The target is the regulatory protein RecX from Flavobacteriales, a member of a family known for modulating the recombinase RecA.

Target sequence: MKNENFTINEIEQKLKRYCSYQDRCHNEVEKKLKEFDLIEEAKNKILFNLINENYLNESRFSENFVRGKFKIKNWGKIKIVQELKSRNISDINIKRGLMEIDEVEYKNKLENIFIKKLSSLENQSVINKKKKIFSYLSYRGWETNLIYEKINKIQ

The site is mostly helical, with a few connecting loops, and mixes hydrophobic side chains with asparagines and charged residues. The binder is a nanobody, and each chain is numbered sequentially rather than by an antibody scheme.

Starting nanobody: QVQLVESGGGLVQPGGSLRLSCAASGFSVSDFWMYWVRQAPGKGPEWLSHMSPGSGTTKYTDSVKGRFTISRDNAKNTLYLQMNSLKPDDTAVYYCVALDTGYNPGFYWGQGTQVTVSS

Co-folded model of the target and the binder:
């Protein structure tokens, strides 16, 4: 067992620190609580205290997730939405999170990524450039119609 | 405003079945974490089951697993608890509880519905 005979209050304080280090979603907190040998009533009490004291907030998590993945990892909205859905984030909170992306900035980021990737492929055929860029951007969650707008202009 | 109204409680014989309903207004049941909680006389609340927003992932406490089923109907904006194989120990007031996960998270409780399992 990972639990070292902590009291319920000590476990709650550990969870508060866990949430303070980084915004967490409900699934992450439940997974962390499974590391402790707690009956369901105790787990639920800790969870509800975290929520009531605003250590756990799904809207805030979604906003920070979207911002981080877009700004740092250069993910497009498709991949961001897939990852939020896998974490049981509600559709309304996903929508709220996506509002963190400015639409002009979104298109500028795609353009910049496209230009950088294209320049790394300068000795390849037009067909191979299109294939490699499509795979690269699609894997990172950029919308197919936006990708085609870029690659169709190669040459 | 958020409101939750439970119904479907009553007197039932051991081994019987009931379906509880929770009509929600002021929010969509698919946007909140939804819970069923019961409280027997002289006892603390027992959190029986919940359903996640969006995907509707469910969880049950051991005392009701296999006998109770949580479900929702998004078109009717209603949460359900199907209770089968009822026992005298299931006698309690049953509450529908919703967690608003928005910018100002908070819990909303219904008024409860009485379930009595007795001969």
């Amino acid at each position: 067992m990972k639990n070292e005979n902590f009291t319920i209050n000590e476990i709650e304080q550990k969870l508060k620190r866990y949430c303070s280090y980084q915004d967490r979603c409900h699934n992450e907190v439940e997974k962390k609580l499974k590391e402790f040998d707690l009956i369901e009533e105790a787990k639920n009490k800790i969870l509800f205290n975290l929520i009531n004291e605003n250590y756990l907030n799904e809207s805030r998590f979604s906003e920070n997730f979207v911002r981080g993945k877009f700004k740092i990892k250069n993910w497009g909205k498709i991949k961001i939405v897939q990852e939020l859905k896998s974490r049981n984030i509600s559709d309304i909170n996903i929508k709220r999170g996506l509002m963190e992306i400015d639409e002009v900035e979104y298109k500028n980021k795609l353009e910049n990524i496209f230009i950088k990737k294209l320049s790394s492929l300068e000795n390849q055929s037009v067909i191979n450039k299109k294939k490699k860029i499509f795979s690269y951007l699609s894997y990172r969650g950029w919308e197919t119609n936006l990708i085609y707008e870029k690659i169709n202009k190669i040459q | 405003q958020v409101q939750l109204v439970e119904s479907g409680g009553g007197l039932v014989q051991p081994g019987g079945s009931l379906r509880l309903s929770c009509a929600a207004s002021g929010f969509s049941v698919s946007d909140f974490w939804m819970y069923w909680v019961r409280q027997a006389p002289g006892k603390g609340p027992e959190w029986l089951s919940h359903m996640s927003p969006g995907s509707g992932t469910t969880k049950y406490t051991d005392s009701v697993k296999g006998r109770f089923t949580i479900s929702r109907d998004n078109a009717k904006n209603t949460l359900y608890l199907q209770m089968n194989s009822l026992k005298p120990d299931d006698t309690a007031v049953y509450y529908c509880v919703a967690l608003d996960t928005g910018y100002n998270p908070g819990f909303y409780w219904g008024q409860g519905t009485q379930v009595t399992v007795s001969s």

All structures and binding changes here come from a computational model assessing predicted interfaces, not from measurement. Each round alters the baseline, meaning the best nanobody so far. The first baseline is the starting design, which has no reliable placement on RecX.

Round 1 makes two CDR3 replacements, L99D/Y103T, and predicted binding is reduced. A hydrophobic leucine becomes an acid, and a tyrosine gives up its ring. Neither version docks convincingly, so contacts cannot explain the result, and the pair is dropped.

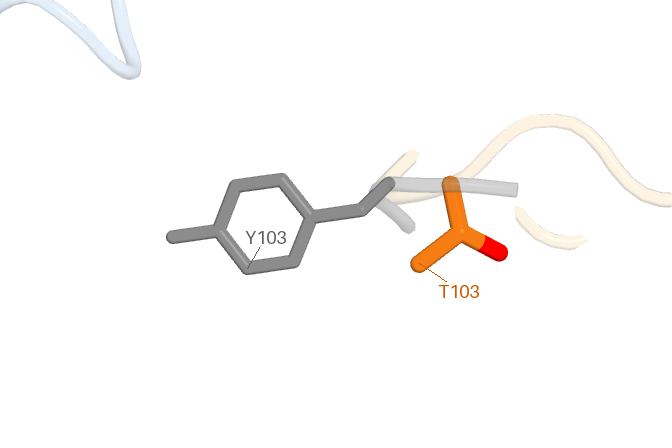
Y103T with the old binder laid onto the new pose, old side chain gray and new orange; target residues, blue in the close-ups, are too distant to appear here. Throughout, dashed lines are the polar contacts of just the one model drawn; the text goes by what most predictions agree on, which may be fewer bonds.

Round 2 tries W33N in CDR1, which the calculation disfavors. A small amide offers much less surface to bury than tryptophan. That may matter, although the placement is too uncertain to identify a lost partner. W33 stays.

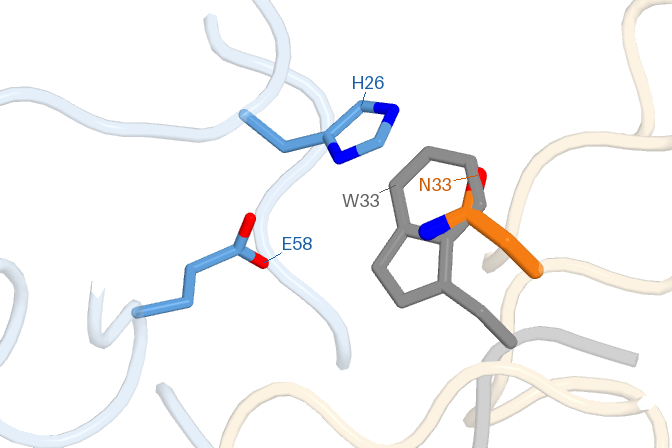
W33N with target H26 and E58.

In round 3, P53A/P105T is inferior by the score. Removing prolines from CDR2 and CDR3 could loosen both loops, but there is no dependable pose, and the two effects cannot be separated. Both prolines remain.

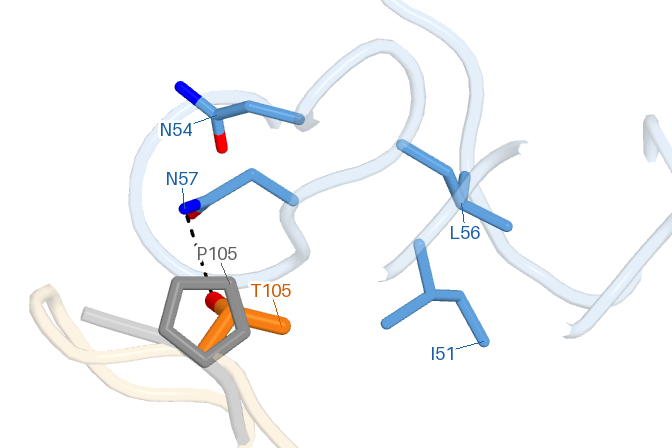
P105T with target I51, N54, L56 and N57.

Round 4, D31E/G102N, is predicted to destabilize the complex. It lengthens an acid in CDR1 and puts an amide on a CDR3 position that had no side chain. The docking stays unresolved, and neither replacement is kept.

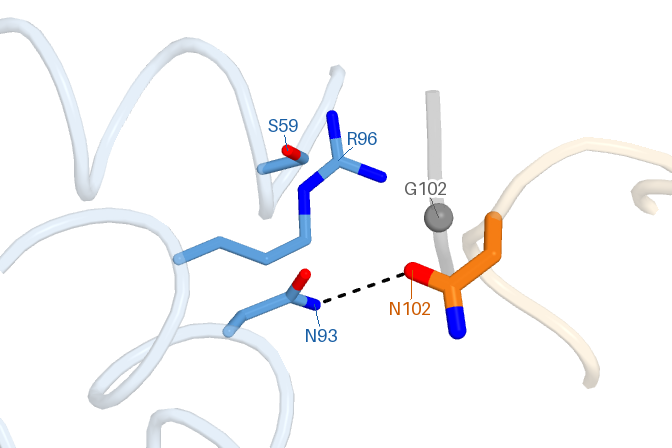
G102N with target S59, N93 and R96.

Round 5 introduces S52K in CDR2, and this is expected to hurt. A short hydroxyl side chain gives way to a long, positively charged one, with no trustworthy contacts before or after.

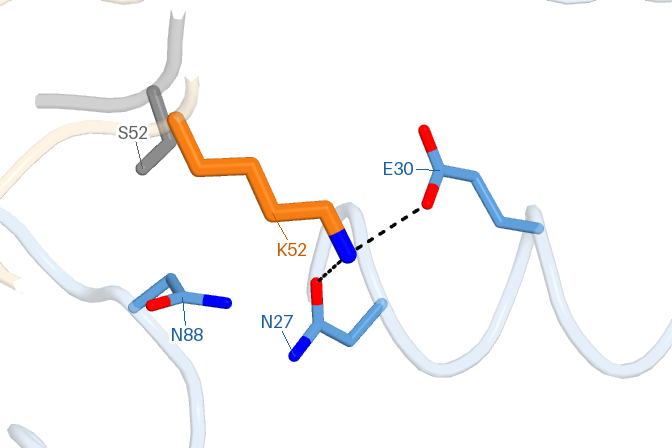
S52K with target N27, E30 and N88.

Round 6 puts the opposite charge on the unchanged baseline with S52D, and predicted binding is again reduced. Since both signs lose, the position may prefer a neutral residue, though no settled pose supports that inference. Serine is retained.

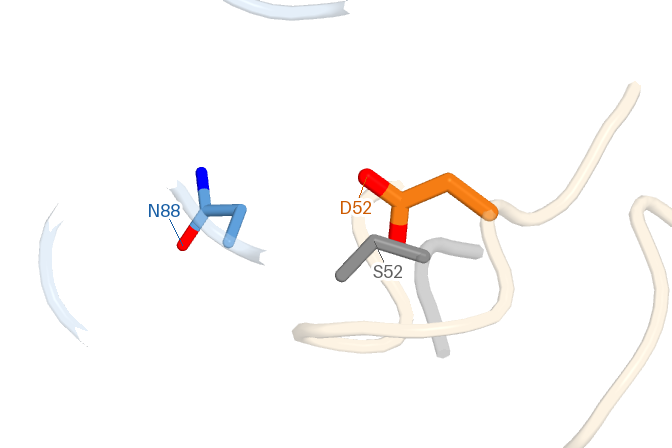
S52D with target N88.

Round 7 combines G102R/P105A, a pair disfavored by the calculation. CDR3 gains a bulky cation and loses a backbone constraint. The orientation on RecX remains uncertain, and neither change can be blamed alone.

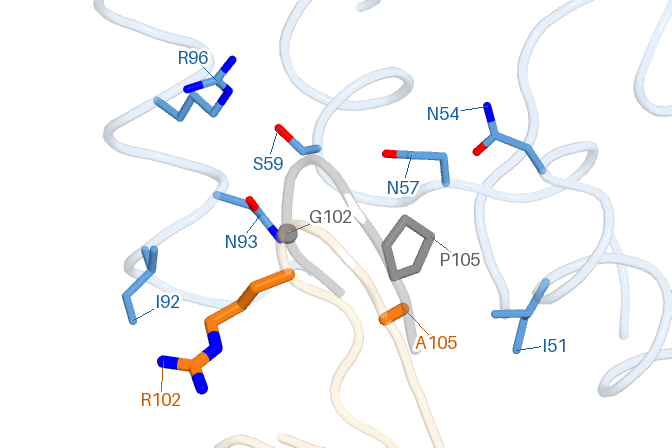
G102R/P105A with target residues including I51, N54, N93 and R96.

For round 8, P53I is inferior to the baseline by the score. This time the CDR2 proline is replaced by itself. Its ring may help shape the loop in a way isoleucine cannot, but there are no reliable contacts to consult.

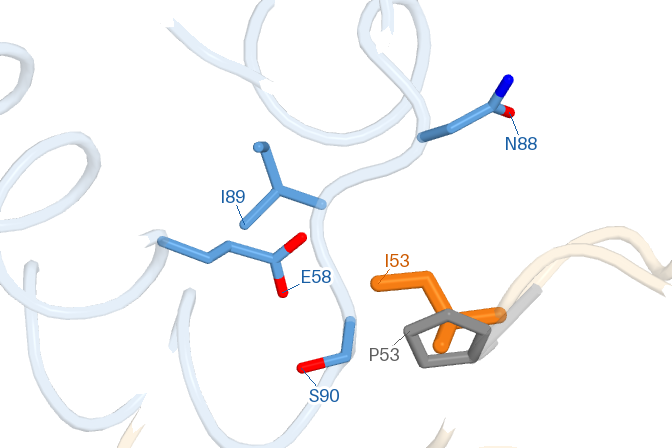
P53I with target E58, N88, I89 and S90.

Round 9 brings D31L/L99V, which is expected to hurt. CDR1 trades a charge for a hydrophobic group, while a CDR3 leucine becomes shorter and β-branched. The variant finds no definite placement and is set aside.

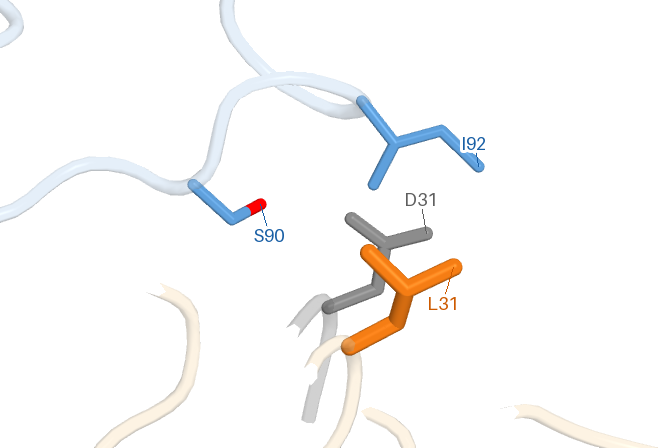
D31L with target S90 and I92.

With Y103W/F107Y in round 10, predicted binding is reduced. Both CDR3 positions stay aromatic, one growing larger and the other gaining a hydroxyl. The interface is too poorly defined to say why these conservative changes lose.

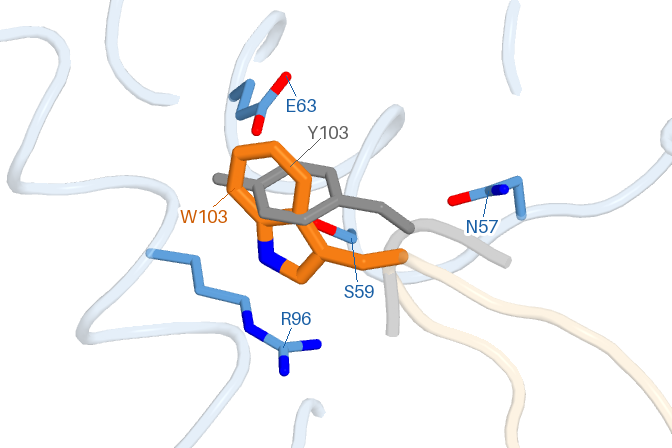
Y103W with target N57, S59, E63 and R96.

Round 11 tests D31E/L99F, and the calculation disfavors it. The longer CDR1 acid now accompanies a rigid aromatic ring in CDR3, still without a clear pose. D31E has appeared only in pairs, so its own effect is unknown.

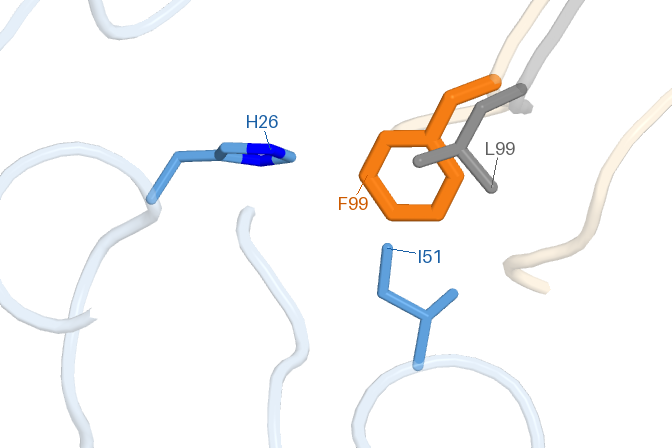
L99F with target H26 and I51.

In round 12, D31V alone is predicted to destabilize the complex. Every variant lacking this aspartate has lost, which suggests that a short polar residue suits the position. Only this round isolates it, and the uncertain docking offers no mechanism.

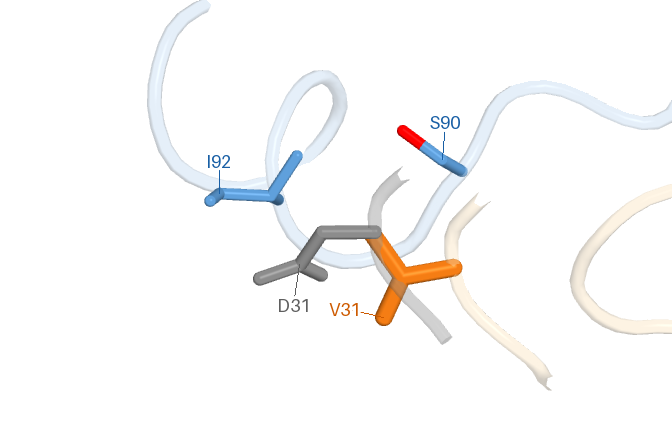
D31V with target S90 and I92.

Round 13, Y35F/L99Y, is inferior by the score. It removes a hydroxyl from CDR1 and adds a phenol to CDR3, again with no credible placement. All replacements of binder L99 have lost, but always alongside another change. The starting design is still the baseline.

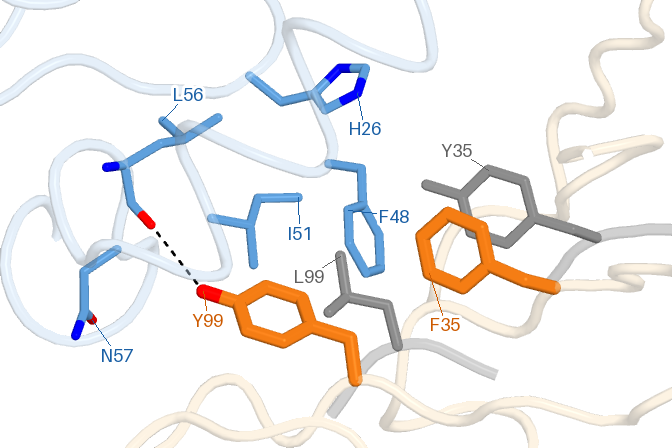
Y35F/L99Y with target H26, F48, I51, L56 and N57.

Round 14 makes the single CDR3 replacement G102T, and predicted binding is greatly improved. Where the glycine version had no defined interface, the nanobody now adopts a clear pose, with T102 hydrogen bonding to target N93.

A hydroxyl suits an asparagine partner because each can both donate and accept a hydrogen bond. Threonine also restricts the backbone far more than glycine, so part of the gain may come from ordering the loop. The asparagine and arginine tried here earlier may have fitted less well, though their companion replacements cloud the comparison. G102T enters the baseline.

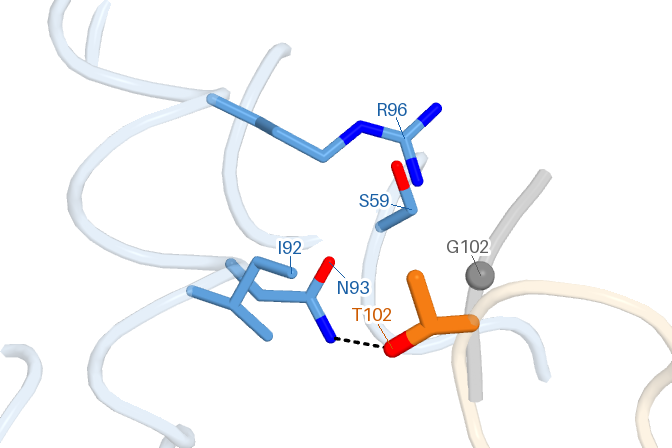
G102T with target S59, I92, N93 and R96.

Round 15 adds S52H/F107S, and the pair is favored by the calculation. In CDR2, S52 lay against target N88 and hydrogen bonded to it. H52 reaches further, resting against target H26 and N88 and forming hydrogen bonds to target E58 and the N88 backbone. An imidazole offers a flat face and two polar nitrogens without necessarily carrying a charge, which may distinguish it from lysine and aspartate. In CDR3, the contact between F107 and target F48 is lost, while S107 hydrogen bonds to target N52 through both its backbone and its side chain.

The pose also shifts. Binder W33 leaves target N88 for the hydrophobic L47 and I51, a plausibly better setting for an indole, and binder Y35 gains a hydrogen bond to the backbone of target N44. In exchange, binder P53 loses contact with target S90, and binder S55 loses its hydrogen bond to target N88. The benefit may come from this whole rearrangement and cannot be assigned to either replacement. Both are carried forward.

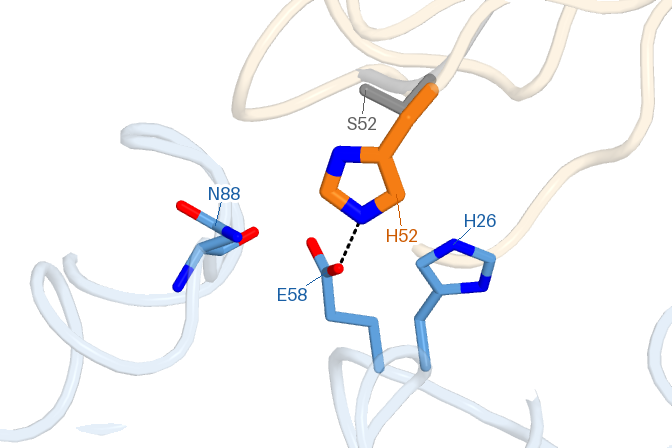
S52H with target H26, E58 and N88, the old binder laid onto the new pose.

Round 16 trims a methyl group from each of two CDR3 neighbors with T101S/T102S, which is predicted to stabilize the complex. T101 made a backbone-to-backbone hydrogen bond with target S59. S101 keeps it, adds another with target E58, and uses its hydroxyl to bond to the backbone of target L56 and E58. T102, in the shifted pose, only grazed target S59, N93 and R96, whereas S102 hydrogen bonds through its backbone to target N57.

Elsewhere, binder Y103 gains a hydrogen bond to target E63, and framework W109 settles against target F48. The smaller side chains probably let the loop lie closer to the target's main chain, although their separate contributions are unknown. This variant becomes the baseline.

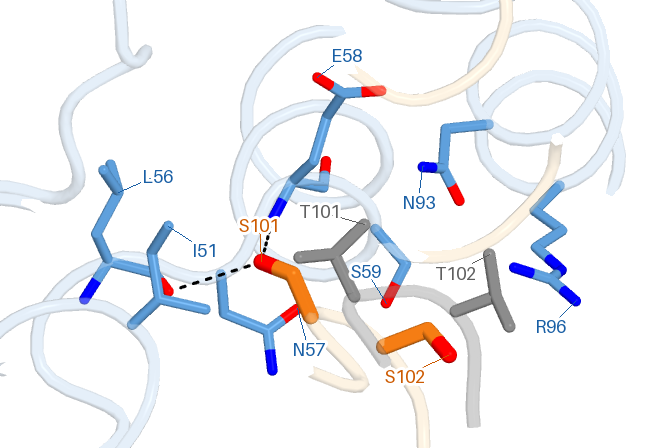
T101S/T102S with target residues including L56, N57, E58 and S59.

Round 17 tries S101L, and the result is far inferior by the score. Leucine leans on target E58 but makes none of the hydrogen bonds that serine formed with target L56, E58 and S59. The losses spread: binder Y35 no longer bonds to the backbone of target N44, and binder Y103 and W109 part from target R96 and F48, respectively. A bulky nonpolar group cannot satisfy backbone polar atoms and probably wedges the loop away, consistent with the earlier move from threonine to serine. S101 is retained.

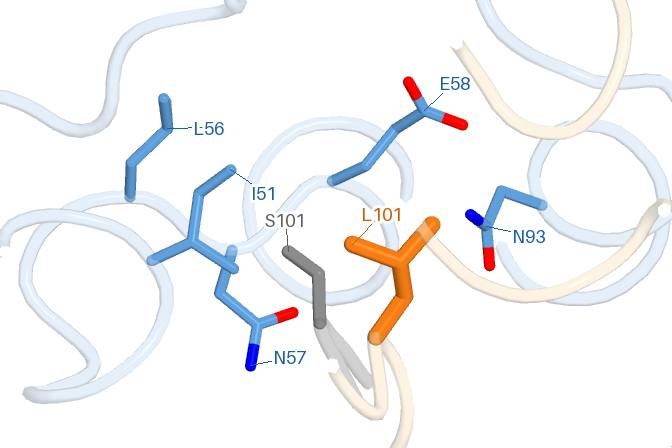
S101L with target I51, L56, N57, E58 and N93.

The best design overall is the one from round 16. It differs from the start by S52H/T101S/G102S/F107S, has a confidently modelled interface, and shows greatly improved predicted binding.

Final nanobody: QVQLVESGGGLVQPGGSLRLSCAASGFSVSDFWMYWVRQAPGKGPEWLSHMHPGSGTTKYTDSVKGRFTISRDNAKNTLYLQMNSLKPDDTAVYYCVALDSSYNPGSYWGQGTQVTVSS

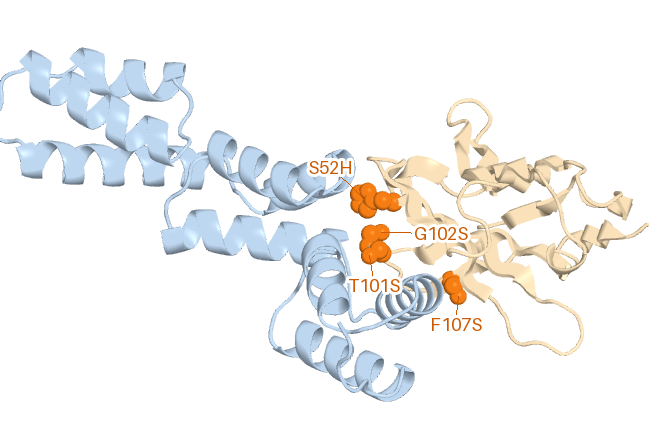
The final complex, with the target pale blue, the binder pale orange and the side chains that differ from the start as orange spheres.

Against RecX, the predictions favor a hydrophobic center bordered by closely fitted hydrogen bonds. Target F48 is surrounded by binder Y35, W47, V97, L99 and W109, while binder W33, H50 and L99 together cover target L47 and I51. Aromatic and aliphatic side chains appear to suit these positions, though most were never varied alone. The framework contributes too, with the backbone of binder W47 bonding to target E41 and N44.

Around that center, the calculation favors small hydroxyl residues in CDR3: S101 against the target backbone from L56 to S59, S102 beside target N57, and S107 at target N52. Larger polar rings fit where they can both pack and hydrogen bond, as binder H52 does among target H26, E58 and N88, and binder Y103 does with target E63 and R96. The predictions argue most strongly against hydrophobic bulk at binder position 101. More tentatively, since those variants lack reliable poses, they disfavor lysine or aspartate at binder position 52 and the tested replacements of binder D31, W33 and P53.